The binder covers a patch of a Conyzicola lipoprotein that spans a helical region and the strands and loops beside it, mixing charged side chains, hydrophobic ones and exposed backbone. The binder is a nanobody, numbered sequentially along its chain and not by an antibody scheme. All structures and binding outcomes here come from computational prediction, not measurement.

Target sequence, possibly one domain of the protein: MLVSALAASGCAPEGPKADEKPSPTATPLFASDEEALAAAEEAYAAYVQLTDAILAAGGSGIERLGEVAAGQQLRTDADEIGELATLGYRTVGQTTFSDFALQGYDRDGADGIAVVTAYVCEDVSGVDVLDANGISVVEVSRPDRAKYEVTFDSATPASSQLLVSLRQPWVEPEC

Starting nanobody: EVQLVESGGGVVQPGGSLRLSCVASRILSDDAYMAWYRQTPGNQRDWLATIVGDSITSYADSVKGRFTVSRDNAKNTVYLQMNSLRPEDTALYYCRDLYFNYWGQGTLVTVSS

The predicted pose of the binder on its target:
Amino acid sequence: MLVSALAASGCAPEGPKADEKPSPTATPLFASDEEALAAAEEAYAAYVQLTDAILAAGGSGIERLGEVAAGQQLRTDADEIGELATLGYRTVGQTTFSDFALQGYDRDGADGIAVVTAYVCEDVSGVDVLDANGISVVEVSRPDRAKYEVTFDSATPASSQLLVSLRQPWVEPEC
Amino acid sequence: EVQLVESGGGVVQPGGSLRLSCVASRILSDDAYMAWYRQTPGNQRDWLATIVGDSITSYADSVKGRFTVSRDNAKNTVYLQMNSLRPEDTALYYCRDLYFNYWGQGTLVTVSS
């Protein structure tokens, strides 16, 4: 009766260690700065259009914000829209933008974070914010235009579709 | 920083059900946007479902009515209940925290006889 299962010394395969290397540069999401800028501008247009629509609807559709935003910008917008919705506020009119310009495109970004950064001038002169009684709460001192630095992430790994991940006020050059 | 770990994948027959779990390494905020995606070889990840907070949900047309996303705050976990599974649901399934743009490593679901 043979019971010894041999403890054959197998080779324990030793996983290669993590020197991780060398995944060399992955294929860039865009072939040129011009393509990266165009993708970012398209993503910004979608972002402005959807956020305007959600605000005009008093917060309805807020679950769709993840289609155009991620990261810190998603948190900021969700918090702001949620607060306005709780107060019964909504907007009328549409935000426009111009002077969209590339600050940088990270061809080697491995994780799809901060793939493109751009500057933009937003114009809110056509946008009103109404309280629950339909009365404007916009202060007369609100500037019509403001400049932002905007950061974009890929929508999913290796996707050339971008999402807005951060908008920070920017002062120079002025709009 | 959040790490997300999916589990619950496996092999199941057509018409069967599975529940996937996504456990976060830190407490998720009460209003977090959490989502499920899936990926087949050679394709980009496809969005399936989003849950905002613990109750506001949205679904892709391909899974609406069959999949349900939910969240258990006491366990810091997001679930994907998958019913009426079909062979075309075979994929690697990912959880994502959209607030911090983090992904899990994926869990494999295979639907085959």

Each trial modifies the best design so far, called the template, and is compared with it.

## Trial 1: Position 96

What does Arg96Ser do in the binder's CDR3?

It gives a predicted loss. Arg96 hydrogen-bonds to the backbone of target Ala155, and with serine the model cannot place the binder reliably. Serine is probably too short to reach that backbone. The template keeps arginine.

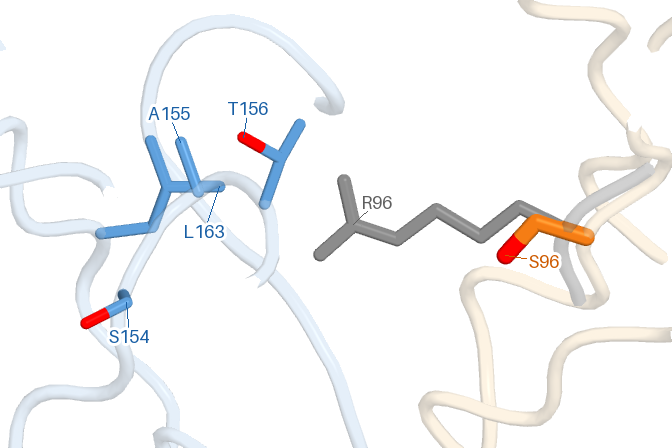
Arg96Ser near target Ala155 and Thr156, with the old side chain gray, the new one orange and target residues blue. Dashes in these pictures mark polar contacts in a single prediction; only those that persist from model to model count as bonds in the text.

## Trial 2: Positions 98 and 101

How does the CDR3 pair Leu98Ile/Asn101Lys fare?

Predicted binding is greatly reduced, and both substitutions are dropped. In the template, Leu98 makes a backbone-to-backbone hydrogen bond with target Gly71, while Asn101 rests on target Ile113 and hydrogen-bonds to Asp153. The variant has no dependable binding mode. Isoleucine's branching near the backbone or lysine's length could be responsible.

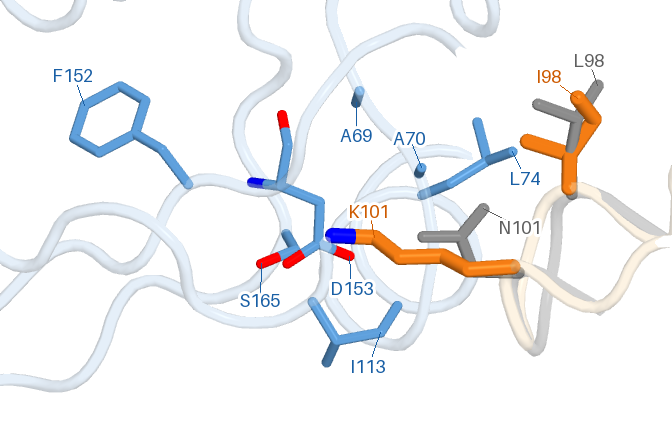
Leu98Ile/Asn101Lys, laid onto the template's pose, near target Leu74, Ile113 and Asp153.

## Trial 3: Positions 30 and 98

What follows from Asp30Glu/Leu98Glu, in CDR1 and CDR3?

A large predicted loss follows, so the template stays. Asp30 has no persistent target contact, whereas Leu98 bonds to target Gly71 and lies near hydrophobic Leu74. A charge there may be costly, but the variant's placement is uncertain and neither substitution is tested alone.

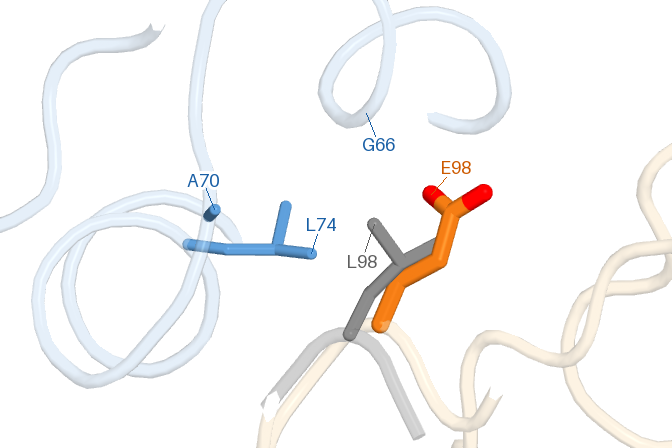
Leu98Glu near target Gly66, Ala70 and Leu74.

## Trial 4: Position 99

What is the effect of Tyr99Val in CDR3?

It is predicted to destabilize the complex and is not kept. Tyr99 lies against target Leu74, Arg75 and Ala78, with a backbone hydrogen bond to Arg75. No reliable complex emerges with valine, which plausibly gives up the ring's contact area without offering another interaction in return.

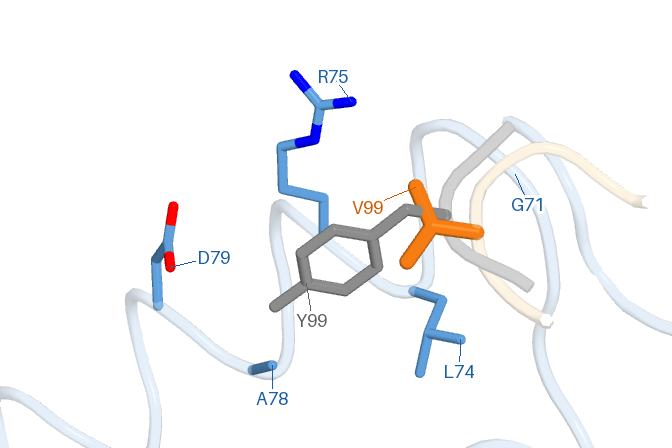
Tyr99Val near target Leu74, Arg75 and Ala78.

## Trial 5: Position 52

How does Val52Lys in CDR2 affect the complex?

It is computed to be strongly unfavorable, and valine stays. Val52 sits against target Glu63, so lysine might seem a natural charge partner, yet the binder's position becomes uncertain. The spot may suit a compact nonpolar group better than a long, charged one.

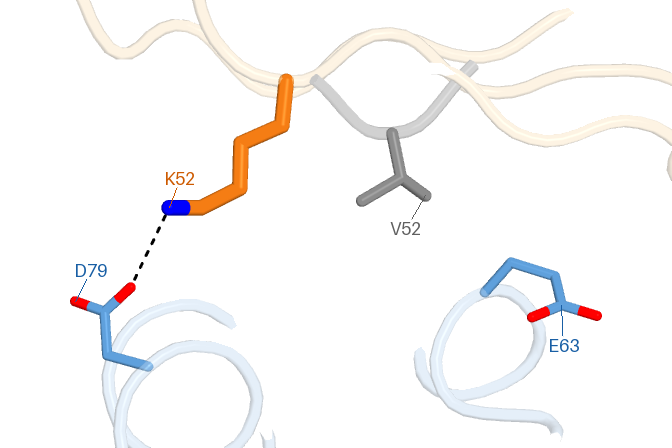
Val52Lys with target Glu63 and Asp79.

## Trial 6: Position 99

What happens with Tyr99Asp in CDR3?

Predicted binding is improved, and this becomes the template. Asp99 trades tyrosine's packing and backbone hydrogen bond for a salt bridge with target Arg75. Binder Asp31 also gains a salt bridge and a backbone hydrogen bond to that arginine, while binder Phe100 loses contact with it and Asn101 picks up target Ala70. Unlike valine, aspartate appears to repay the missing ring with a complementary charge.

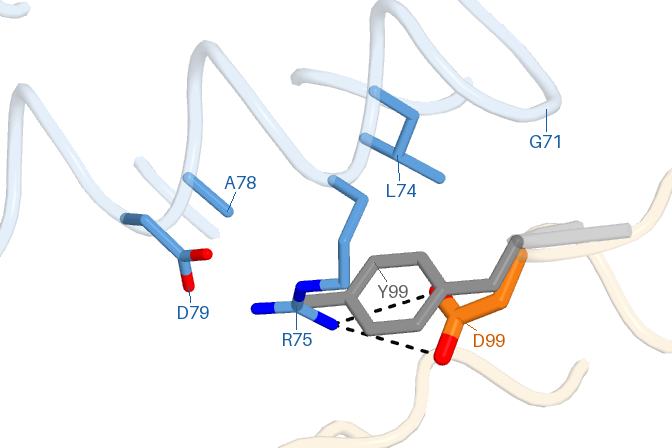
Tyr99Asp near target Leu74, Arg75 and Asp79.

## Trial 7: Position 101

What does Asn101Trp do in CDR3?

It brings a large predicted loss and is discarded. Asn101 fits against target Ala70 and Ile113 while hydrogen-bonding to Asp153. With tryptophan there is no trustworthy arrangement to inspect, but its bulky ring probably cannot reproduce that close polar fit.

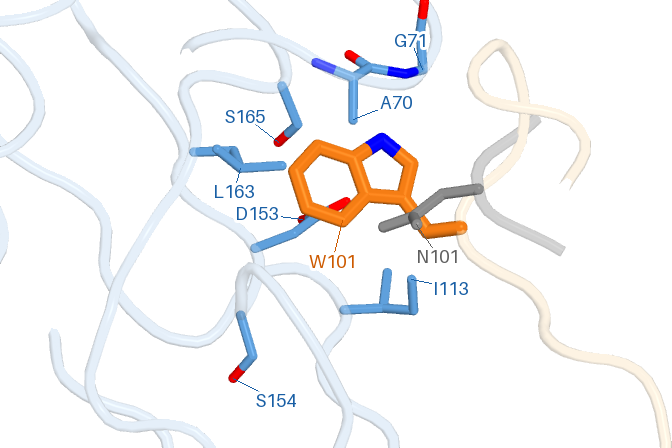
Asn101Trp, laid onto the template's pose, near target Ala70, Ile113 and Asp153.

## Trial 8: Position 99

How does Asp99Glu in CDR3 compare with the template?

The result is a predicted gain, and glutamate is carried forward. It keeps the salt bridge to target Arg75 and now also lies against that residue, although binder Asn101 loses touch with target Ala70. The extra methylene seems to let one side chain supply both charge pairing and packing.

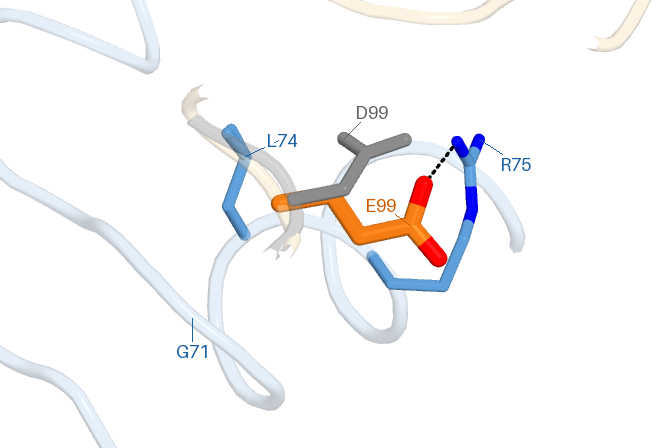
Asp99Glu near target Gly71, Leu74 and Arg75.

## Trial 9: Positions 56 and 98

What comes of Ile56Asp/Leu98Met, in CDR2 and CDR3?

The pair is predicted to destabilize the complex severely, and neither is retained. Ile56 contacts target Glu63, and Leu98 bonds to the backbone of Gly71; the variant cannot be placed with confidence. Repulsion between the new aspartate and Glu63 is plausible, though methionine may contribute too.

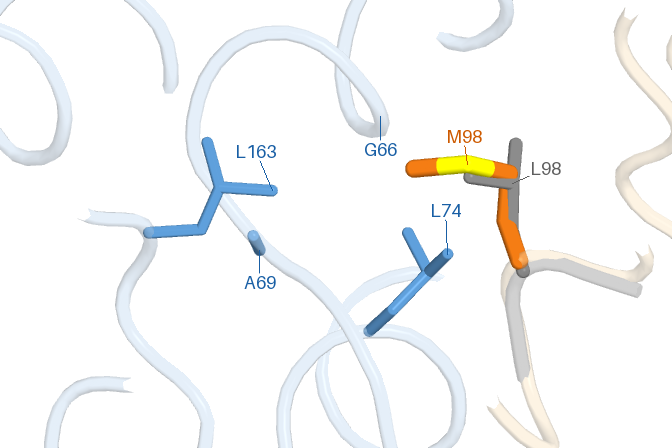
Leu98Met near target Gly66, Ala69 and Leu74.

## Trial 10: Positions 33 and 98

What is the effect of Tyr33Phe/Leu98Tyr, in CDR1 and CDR3?

It is computed to be favorable, and both enter the template. Phe33 gives up tyrosine's hydrogen bond to the backbone of target Ile62 and its contact with Glu63, but packs against Ile62 and still meets Leu65, Leu74 and Ala78. Tyr98 preserves the Gly71 bond and adds contacts with target Gly66 and Leu74. Binder Asp31 loses its backbone hydrogen bond to target Arg75. Fuller coverage of the hydrophobic patch likely outweighs the lost bonds, although the credit cannot be divided between the substitutions.

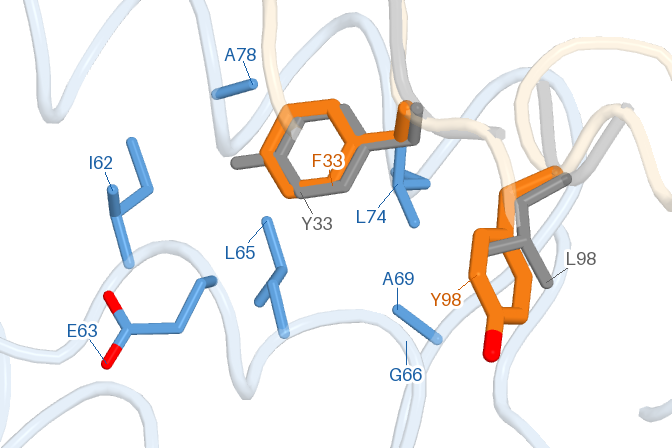
Tyr33Phe/Leu98Tyr near target Ile62, Leu65, Gly66, Leu74 and Ala78.

## Trial 11: Position 58

What does Ser58Arg do in CDR2?

Predicted binding is essentially unchanged, so serine stays. Ser58 only grazes target Glu63. Arginine reaches across Glu63 and Arg64 and forms a salt bridge with Glu67, but its charge also approaches that of target Arg64. Attraction and repulsion may roughly cancel.

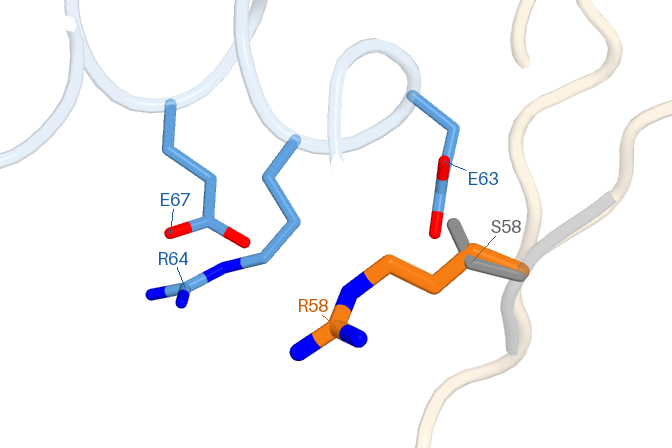
Ser58Arg with target Glu63, Arg64 and Glu67.

## Trial 12: Positions 29 and 58

How does Ser29Arg/Ser58Phe, in CDR1 and CDR2, fare?

It gives a large predicted loss, leaving the template as it is. Ser29 and Ser58 make only glancing contact with target Arg75 and Glu63, respectively, and the variant's binding mode is unresolved. Arg29 could repel Arg75, or the phenyl ring could suit its charged surroundings poorly; the template's faint contacts do not settle which.

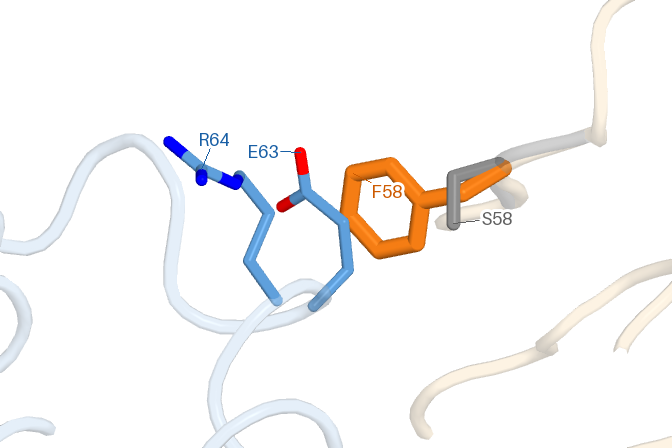
Ser58Phe, laid onto the template's pose, near target Glu63 and Arg64.

## Trial 13: Position 101

What follows from Asn101Asp in CDR3?

Predicted binding is sharply reduced, and asparagine remains. Asn101 touches target Ile113 and hydrogen-bonds to Asp153, whereas the aspartate variant yields no reliable complex. The shape hardly changes, so the likely cause is replacing a hydrogen-bond donor with a negative charge facing another carboxylate.

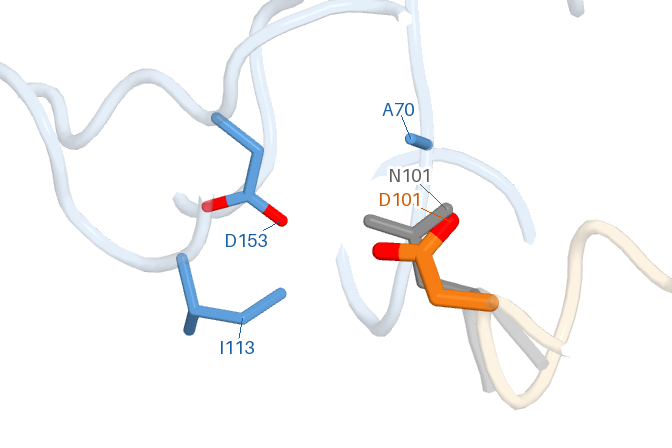
Asn101Asp near target Ala70, Ile113 and Asp153.

## Trial 14: Position 98

What happens with Tyr98His in CDR3?

It is computed to be highly unfavorable, so tyrosine is kept. His98 retains the backbone bond to target Gly71 and the contact with Gly66, but no longer packs against Leu74. This suggests that the backbone bond is not enough, and that the larger, less polar ring matters for covering Leu74.

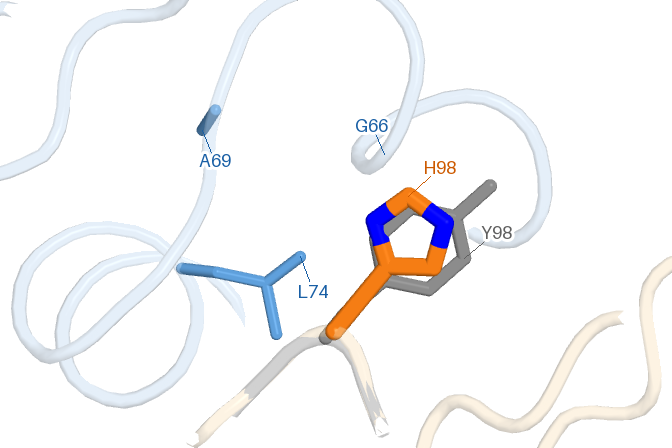
Tyr98His near target Gly66, Ala69 and Leu74.

## Trial 15: Positions 31 and 33

What does the CDR1 pair Asp31Phe/Phe33Gly do?

It causes a large predicted loss and is set aside. Asp31 forms a salt bridge with target Arg75, despite lying near the like-charged Asp79, and Phe33 covers target Ile62, Leu65, Leu74 and Ala78. The variant has no dependable placement. Removing the charge, removing the ring at 33, or both could explain the loss.

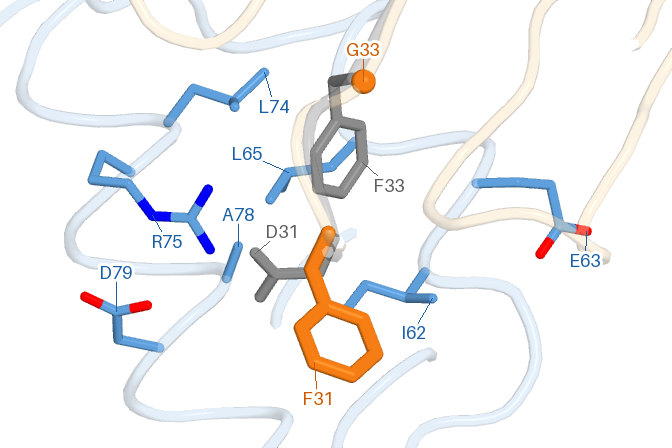
Asp31Phe/Phe33Gly, laid onto the template's pose, near target Ile62, Leu74, Arg75 and Asp79.

## The resulting design

The best design comes from trial 10 and carries Tyr33Phe/Leu98Tyr/Tyr99Glu. It shows a large predicted gain over the start, with a confidently modelled interface.

Its sequence: EVQLVESGGGVVQPGGSLRLSCVASRILSDDAFMAWYRQTPGNQRDWLATIVGDSITSYADSVKGRFTVSRDNAKNTVYLQMNSLRPEDTALYYCRDYEFNYWGQGTLVTVSS

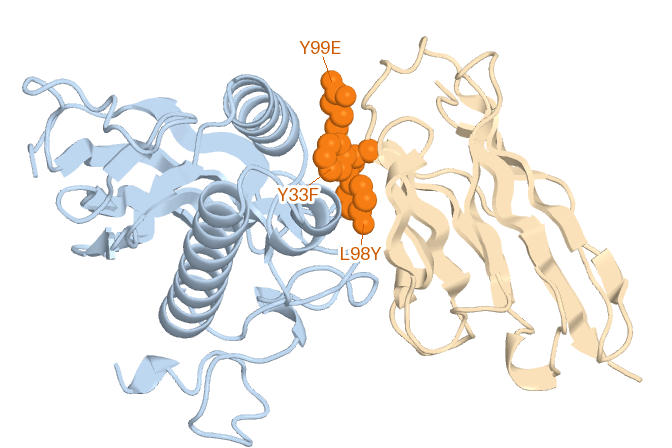
The whole final complex, with the target pale blue, the binder pale orange and side chains that differ from the start as orange spheres.

On the target's helical region, the predictions favor aromatic rings over the hydrophobic patch around Leu74, supplied by binder Phe33 and Tyr98, with the backbone bond from 98 to target Gly71 intact. Target Arg75 is best met by acidic side chains: glutamate at binder 99, alongside Asp31. Nonpolar binder residues Val52 and Ile56 lie against target Glu63.

On the neighboring strands and loops, the predictions favor a long hydrogen-bond donor at binder 96, arginine, for the backbone of target Ala155, and a small neutral amide at 101 for Asp153. Binder framework residues Tyr37, Gln44, Arg45 and Trp103 cover target Thr156, Pro157 and Ser159, though no trial tests them.

The predictions argue against serine at binder 96, histidine at 98, valine at 99, lysine at 52, and bulk or negative charge at 101. A new salt bridge need not help when it brings like charges together, as arginine at 58 suggests.